Antibody replacements against a PPOX class F420-dependent enzyme

The site on this PPOX class F420-dependent enzyme from Actinomycetes posed a mixed chemical problem. Its helices carried acidic and basic side chains close to nonpolar ones, and a neighboring loop offered a leucine and exposed backbone. A binder had to cover the nonpolar surface without burying polar groups unpaired.

Target sequence: MSEKLKDLLDSPVFGTVATLQPDGSPHQSVVWVGRDADDLFFVTGVDKRKIRNLRPDPRLSVSVNPPDEPYGYAVISGTARFESAGSRRRMDELAVKYTGLTYAEHNPEVYRSLPELVTVHLTPEKIAARFL

Starting antibody Fv: VH: EVQLVESGGGLVQPGGSLRLSCAASGFTFSNYNMHWVRQAPGKGLEWVAATHPQFGKTTYADSVKGRFTISADTSKNTAYLQMNSLRAEDTAVYYCARTKEYSGNTFGYWGQGTLVTVSS VL: DIQMTQSPSSLSASVGDRVTITCRASQSIFKLLAWYQQKPGKAPKLLIYSADRLQSGVPSRFSGSRSGTDFTLTISSLQPEDFATYYCQQGFSGGTFGQGTKVEIK

Predicted structure:
Amino acid sequence: MSEKLKDLLDSPVFGTVATLQPDGSPHQSVVWVGRDADDLFFVTGVDKRKIRNLRPDPRLSVSVNPPDEPYGYAVISGTARFESAGSRRRMDELAVKYTGLTYAEHNPEVYRSLPELVTVHLTPEKIAARFL
Amino acid sequence: EVQLVESGGGLVQPGGSLRLSCAASGFTFSNYNMHWVRQAPGKGLEWVAATHPQFGKTTYADSVKGRFTISADTSKNTAYLQMNSLRAEDTAVYYCARTKEYSGNTFGYWGQGTLVTVSS
Amino acid sequence: DIQMTQSPSSLSASVGDRVTITCRASQSIFKLLAWYQQKPGKAPKLLIYSADRLQSGVPSRFSGSRSGTDFTLTISSLQPEDFATYYCQQGFSGGTFGQGTKVEIK
Repeated sequence: MSEKLKDLLDSPVFGTVATLQPDGSPHQSVVWVGRDADDLFFVTGVDKRKIRNLRPDPRLSVSVNPPDEPYGYAVISGTARFESAGSRRRMDELAVKYTGLTYAEHNPEVYRSLPELVTVHLTPEKIAARFL
Repeated sequence: EVQLVESGGGLVQPGGSLRLSCAASGFTFSNYNMHWVRQAPGKGLEWVAATHPQFGKTTYADSVKGRFTISADTSKNTAYLQMNSLRAEDTAVYYCARTKEYSGNTFGYWGQGTLVTVSS
Repeated sequence: DIQMTQSPSSLSASVGDRVTITCRASQSIFKLLAWYQQKPGKAPKLLIYSADRLQSGVPSRFSGSRSGTDFTLTISSLQPEDFATYYCQQGFSGGTFGQGTKVEIK
């Protein structure tokens, strides 16, 4: 993973996640993204469509765009790895990145009612990037 | 250029009150979190308080909760620290700081500080 | 509150030496750690953010690393202008600082 891509993933860009539905059709959704060394990750509810798609078919891609370069992009593709333990703390890592507050600090009532979370880790197998 | 200028420091008796100001320029003030960090003479740095104007939230160190209030006036590009019930241990140089982008609550920009002395 | 344990409290070294300063967080702060340099009478200056990212304008002899909750600042070849006090700071919740490390040049 290049230093420019690390810079982009560390910025407040939103990731568009593509997964495959059981019938082979695409599904997309928007997530906060984090970087852990050369991997990227996101956190979501265990029952979300993207998670239901990834369990039987773990192939995914994540697209990110620099906000100040309209032709710039990176698409990172690979296979999902799931981490259940510590996913609330991973969500807080992302919340601090994007807001400066943990989820509990931002909205303690919503935090207490959050569903079970899972972390999706992606080690890049392919990277397509232009104009970063 | 980002600039932060603290003012309002001075000598105050224990139990007294003081209001610090941090005048900001060179960035869109409402988009950033502002912090106060203090340093007692000959001592290390101590985080005091933060304001997160995009979310209407404030956070405080335990040592100042209930006594200090952080606020911001976006029309004046100014953060404030209202300090009540001051104690001798509040004697310090007070810095305002703005966060480094997307690094959590870490500080890319600092003012030069204003001295608060709490003494009888 | 998250506690940051910084060591050593002071050290003496010669120009050209490699200097290493460590911090340990009392709980996970992920990579949300910064290192600052402070000279007497001056505001702190950000050196390293996100554990290992070099702030713009900071010499490349400064570097940071992370292993779990253990964090290290390294100065690869100490220069006379590096005489200062260094602080680590967690940026996860609040903003707790380590106690500082005074670096003295022999």

Every structure and every verdict on binding came from prediction, none from measurement. HC and LC mark the antibody's heavy and light chains, numbered sequentially along each chain.

1. HC N33->D with LC K31R was strongly disfavored against the starting design, the first parent. HC N33 had hydrogen-bonded to the backbone of target T99, while LC K31 had formed a salt bridge with target D10, near the like charge of target R35. Aspartate lacks asparagine's hydrogen-bond donor and arginine is bulkier than lysine, but the mutant could not be placed reliably and neither replacement was tested alone.

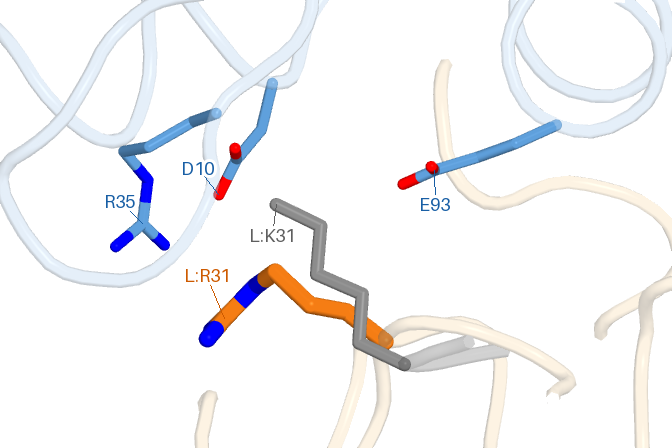
LC K31->R near target D10, R35 and E93, with the old side chain gray, the new one orange and target residues blue. Throughout, dashed lines are the polar contacts of just the one model drawn; the text follows the consensus of the predictions, so the two can differ.

2. HC F55->Y ranked lower than the parent. The phenylalanine had rested against target T99 and H106. No dependable model of the new contacts emerged, but the added hydroxyl may have lacked room or a polar partner.

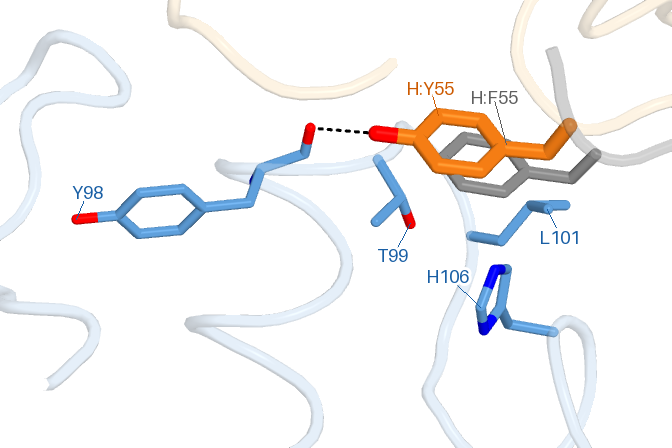
HC F55->Y with target Y98, T99, L101 and H106.

3. With LC F30->H, predicted affinity decreased sharply. The old ring had lain against target R89 and E93, whose side chains offer nonpolar stems beneath their charged tips. The smaller, more polar histidine perhaps covered these poorly, although the mutant's binding geometry was uncertain.

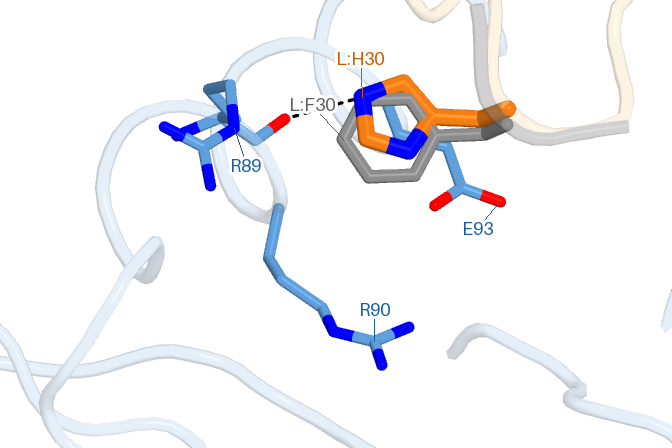
LC F30->H with target R89, R90 and E93.

4. HC T59->L was predicted to strengthen binding, and the mutant became the parent. Threonine had only grazed target L101, whereas leucine packed against both L101 and E105. Its longer nonpolar reach was a plausible reason for the gain in this background.

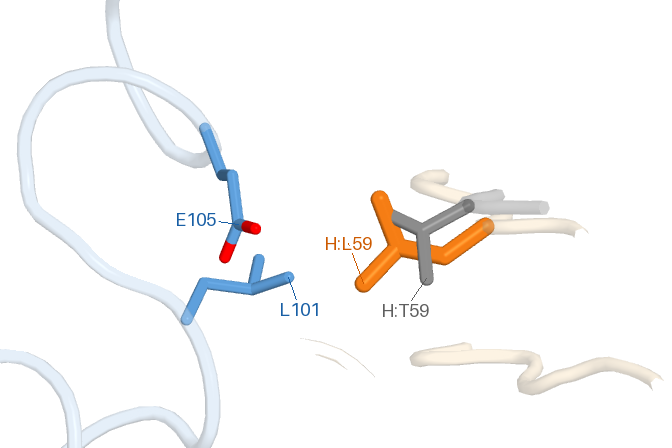
HC T59->L beside target L101 and E105.

5. HC F55->T with LC F92->Y ranked far lower. In the parent, HC F55 had covered target T99, L101 and H106, and LC F92 had met target R89, D92, V96 and T102. Removing one ring and adding a hydroxyl to the other could have disturbed either patch, but no trustworthy complex was obtained to distinguish them.

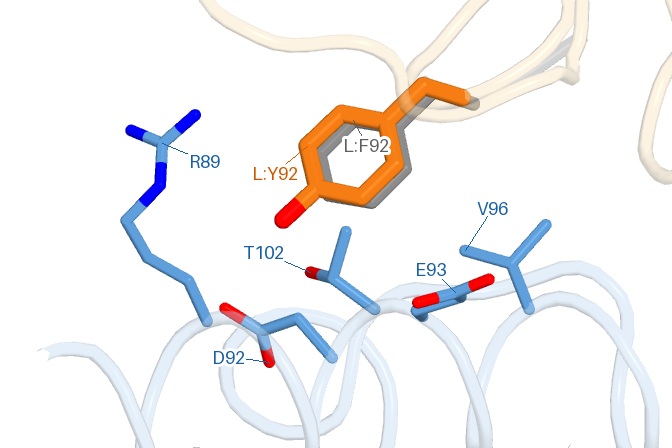
LC F92->Y among target R89, D92, E93, V96 and T102.

6. LC G95->L was favored by the calculation and carried forward. Neither residue made steady contact with the target. Elsewhere, HC K57 gained packing against target H106 and a hydrogen bond to its backbone. Replacing a flexible glycine may have steadied the third LC binding loop, but local contacts did not explain the result.

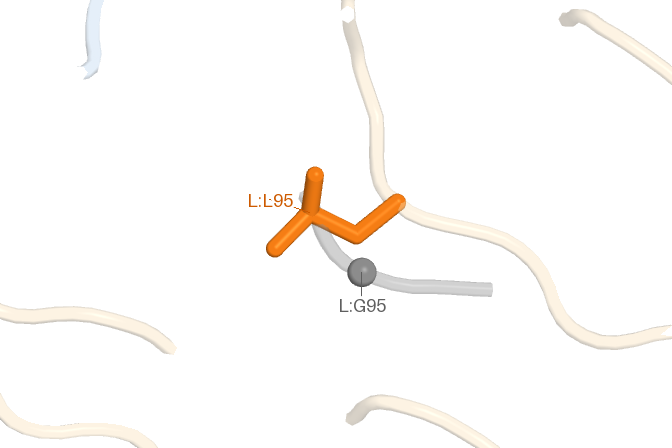
LC G95->L, with no target residue near enough to be drawn.

7. HC H52->Y with LC G94->R increased predicted affinity, and both entered the parent. Tyrosine lay against target G100 and L101 as histidine had, and arginine, like glycine, only brushed target E105. The contact changes came elsewhere: HC N33 and HC S103 gained hydrogen bonds to the backbones of target T99 and K97, respectively, and HC E101 met target P12. Contacts from HC L59 to target E105, HC Y102 to target S11 and LC Q27 to target R89 were lost. The interface appeared to have resettled, with neither replacement earning sole credit.

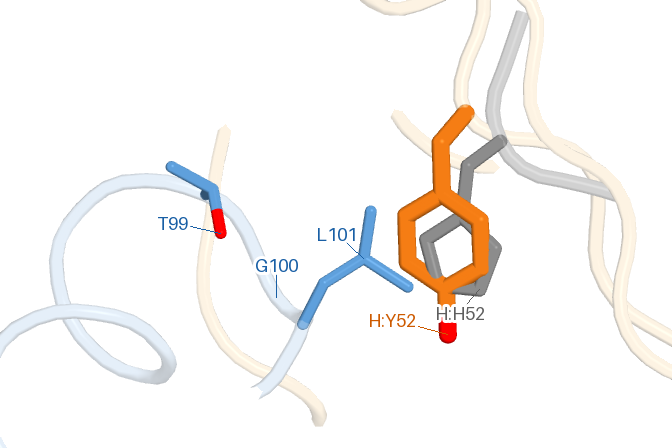
HC H52->Y with target T99, G100 and L101.

8. HC K57->V was predicted to weaken binding. Lysine had spanned target L101 and H106, but the shorter valine reached only L101. HC N33 also lost its hydrogen bond to target T99, while HC Y52 gained one to the backbone of target G100. The shorter reach and surrounding losses apparently outweighed the new contacts.

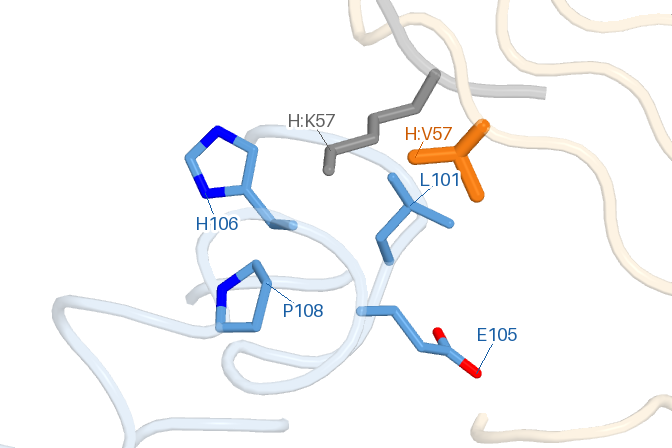
HC K57->V near target L101, E105, H106 and P108.

9. The calculation disfavored HC Y52->R. Packing against target G100 and L101 gave way to a hydrogen bond with the backbone of target T99. Among other shifts, HC F55 lost contact with target T99, and HC S103 lost its bond to target K97. A ring probably suited this loop better, since glycine leaves the backbone open to a flat partner.

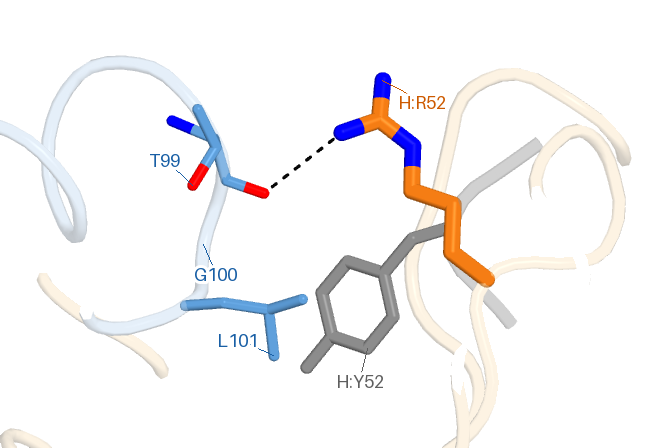
HC Y52->R beside target T99, G100 and L101.

10. LC F92->L left predicted affinity about unchanged, so the parent was retained. Phenylalanine had packed against target D92, V96 and T102, while leucine only skimmed the last two. Close aromatic packing therefore seemed dispensable here, at least with a nonpolar substitute.

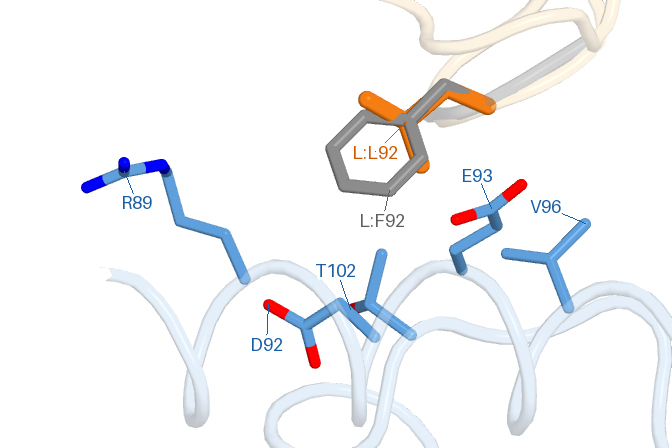
LC F92->L among target R89, D92, E93, V96 and T102.

11. LC R53->Y with LC F92->L ranked lower. Arginine had formed salt bridges with target E3 and D7 and leaned on target K6. Tyrosine instead hydrogen-bonded to target D7 and D10 and packed against D10, while leucine again made only light contact. Because LC F92->L alone had been neutral, the decline pointed to LC position 53, where hydrogen bonds apparently could not replace charge pairing.

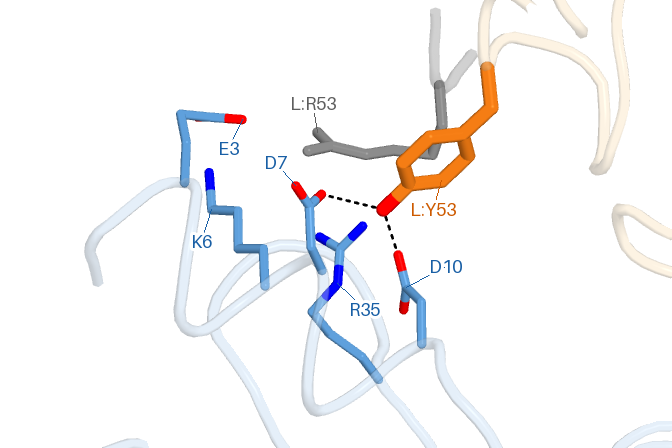
LC R53->Y with target E3, K6, D7, D10 and R35.

12. For LC R53->W with LC F92->N, predicted affinity decreased steeply. The pair removed the charge facing target E3 and D7 and substituted a polar amide for the ring beside target V96. Either could have been costly, but the modelled complex was too uncertain to assign new contacts.

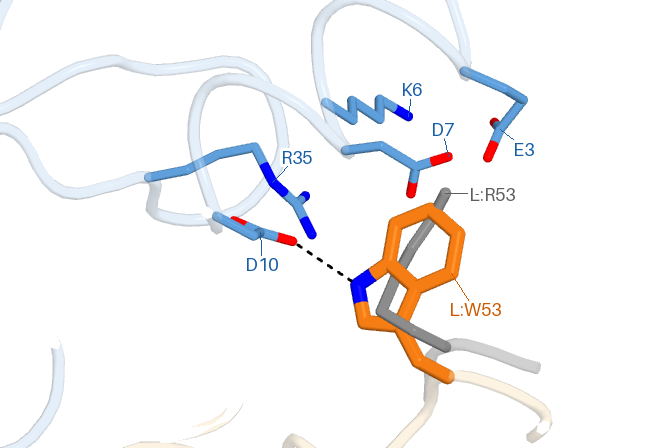
LC R53->W near target E3, K6, D7, D10 and R35.

13. HC L59->T with HC Y102->R ranked higher and became the parent. The restored threonine made only glancing contact with target L101, where leucine had packed. HC Y102 had lain against target P12 and hydrogen-bonded to its backbone, yet arginine found no steady partner. These losses did not explain the gain. Leucine had earlier outranked threonine, which suggested a benefit from the arginine, but it was never tested alone.

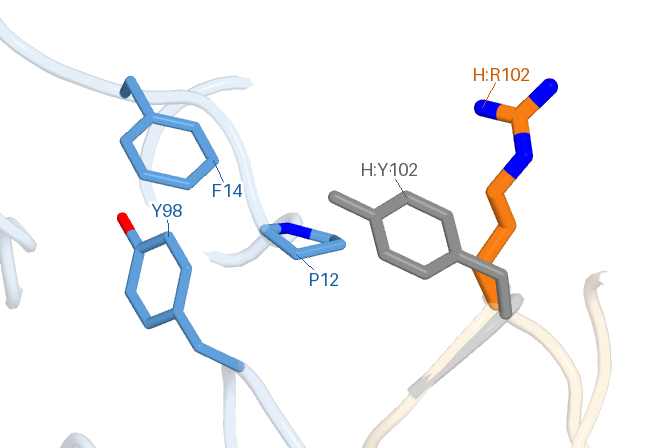
HC Y102->R with target P12, F14 and Y98.

14. HC F55->L with LC L32->R was predicted to weaken binding greatly. HC L55 kept the contacts with target T99 and H106 and added L101. LC L32 had covered target V96, whereas arginine lay against target E93 and K97 without a salt bridge. Lost nonpolar packing and a positive charge near K97 were plausible costs, though removal of the HC ring could also have contributed.

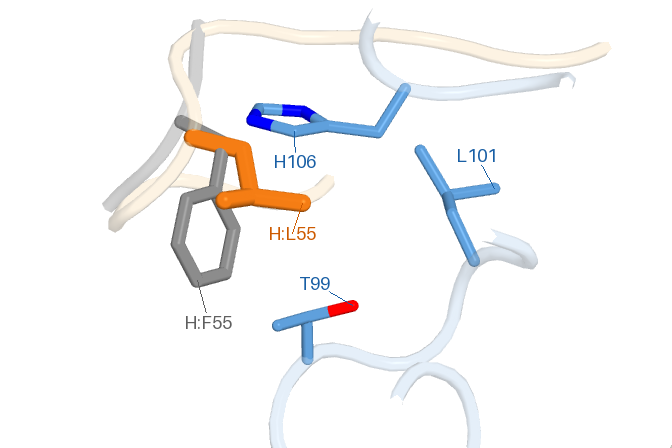
HC F55->L beside target T99, L101 and H106.

The best design was mutant 13, which ranked far higher than the start and had a confidently predicted interface. It carried HC H52->Y, HC Y102->R, LC G94->R and LC G95->L, with HC position 59 back at threonine.

Final antibody Fv: VH: EVQLVESGGGLVQPGGSLRLSCAASGFTFSNYNMHWVRQAPGKGLEWVAATYPQFGKTTYADSVKGRFTISADTSKNTAYLQMNSLRAEDTAVYYCARTKERSGNTFGYWGQGTLVTVSS VL: DIQMTQSPSSLSASVGDRVTITCRASQSIFKLLAWYQQKPGKAPKLLIYSADRLQSGVPSRFSGSRSGTDFTLTISSLQPEDFATYYCQQGFSRLTFGQGTKVEIK

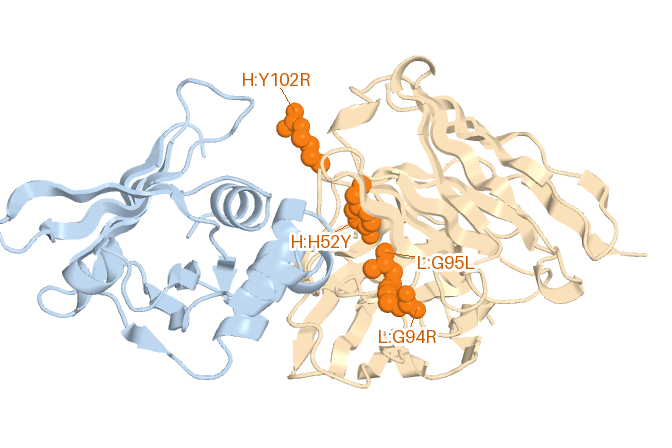
The whole final complex, with the target pale blue, the binder pale orange and side chains that differ from the start as orange spheres.

The predictions favored broad side chains over the target stretch from T99 to H106: tyrosine at HC 52, phenylalanine at HC 55 and a long lysine at HC 57. Beside them, the small polar HC N33, S103 and N105 hydrogen-bonded to target backbone. The target helix bearing R89, E93 and V96 suited nonpolar cover from LC F30, L32 and F92, with leucine tolerated at LC 92. Target E3, D7 and D10 were matched by the positive charges of LC R53 and K31. Leucine was also favored over glycine at LC 95, despite lacking steady target contact.

The calculations argued against adding polarity to the rings at HC 55 and LC 30, shortening HC K57 to valine, exchanging the HC 52 ring for arginine, or removing the charge at LC 53. Aspartate at HC 33 and arginine at LC 32 were also suspect, although each was disfavored only as part of a pair.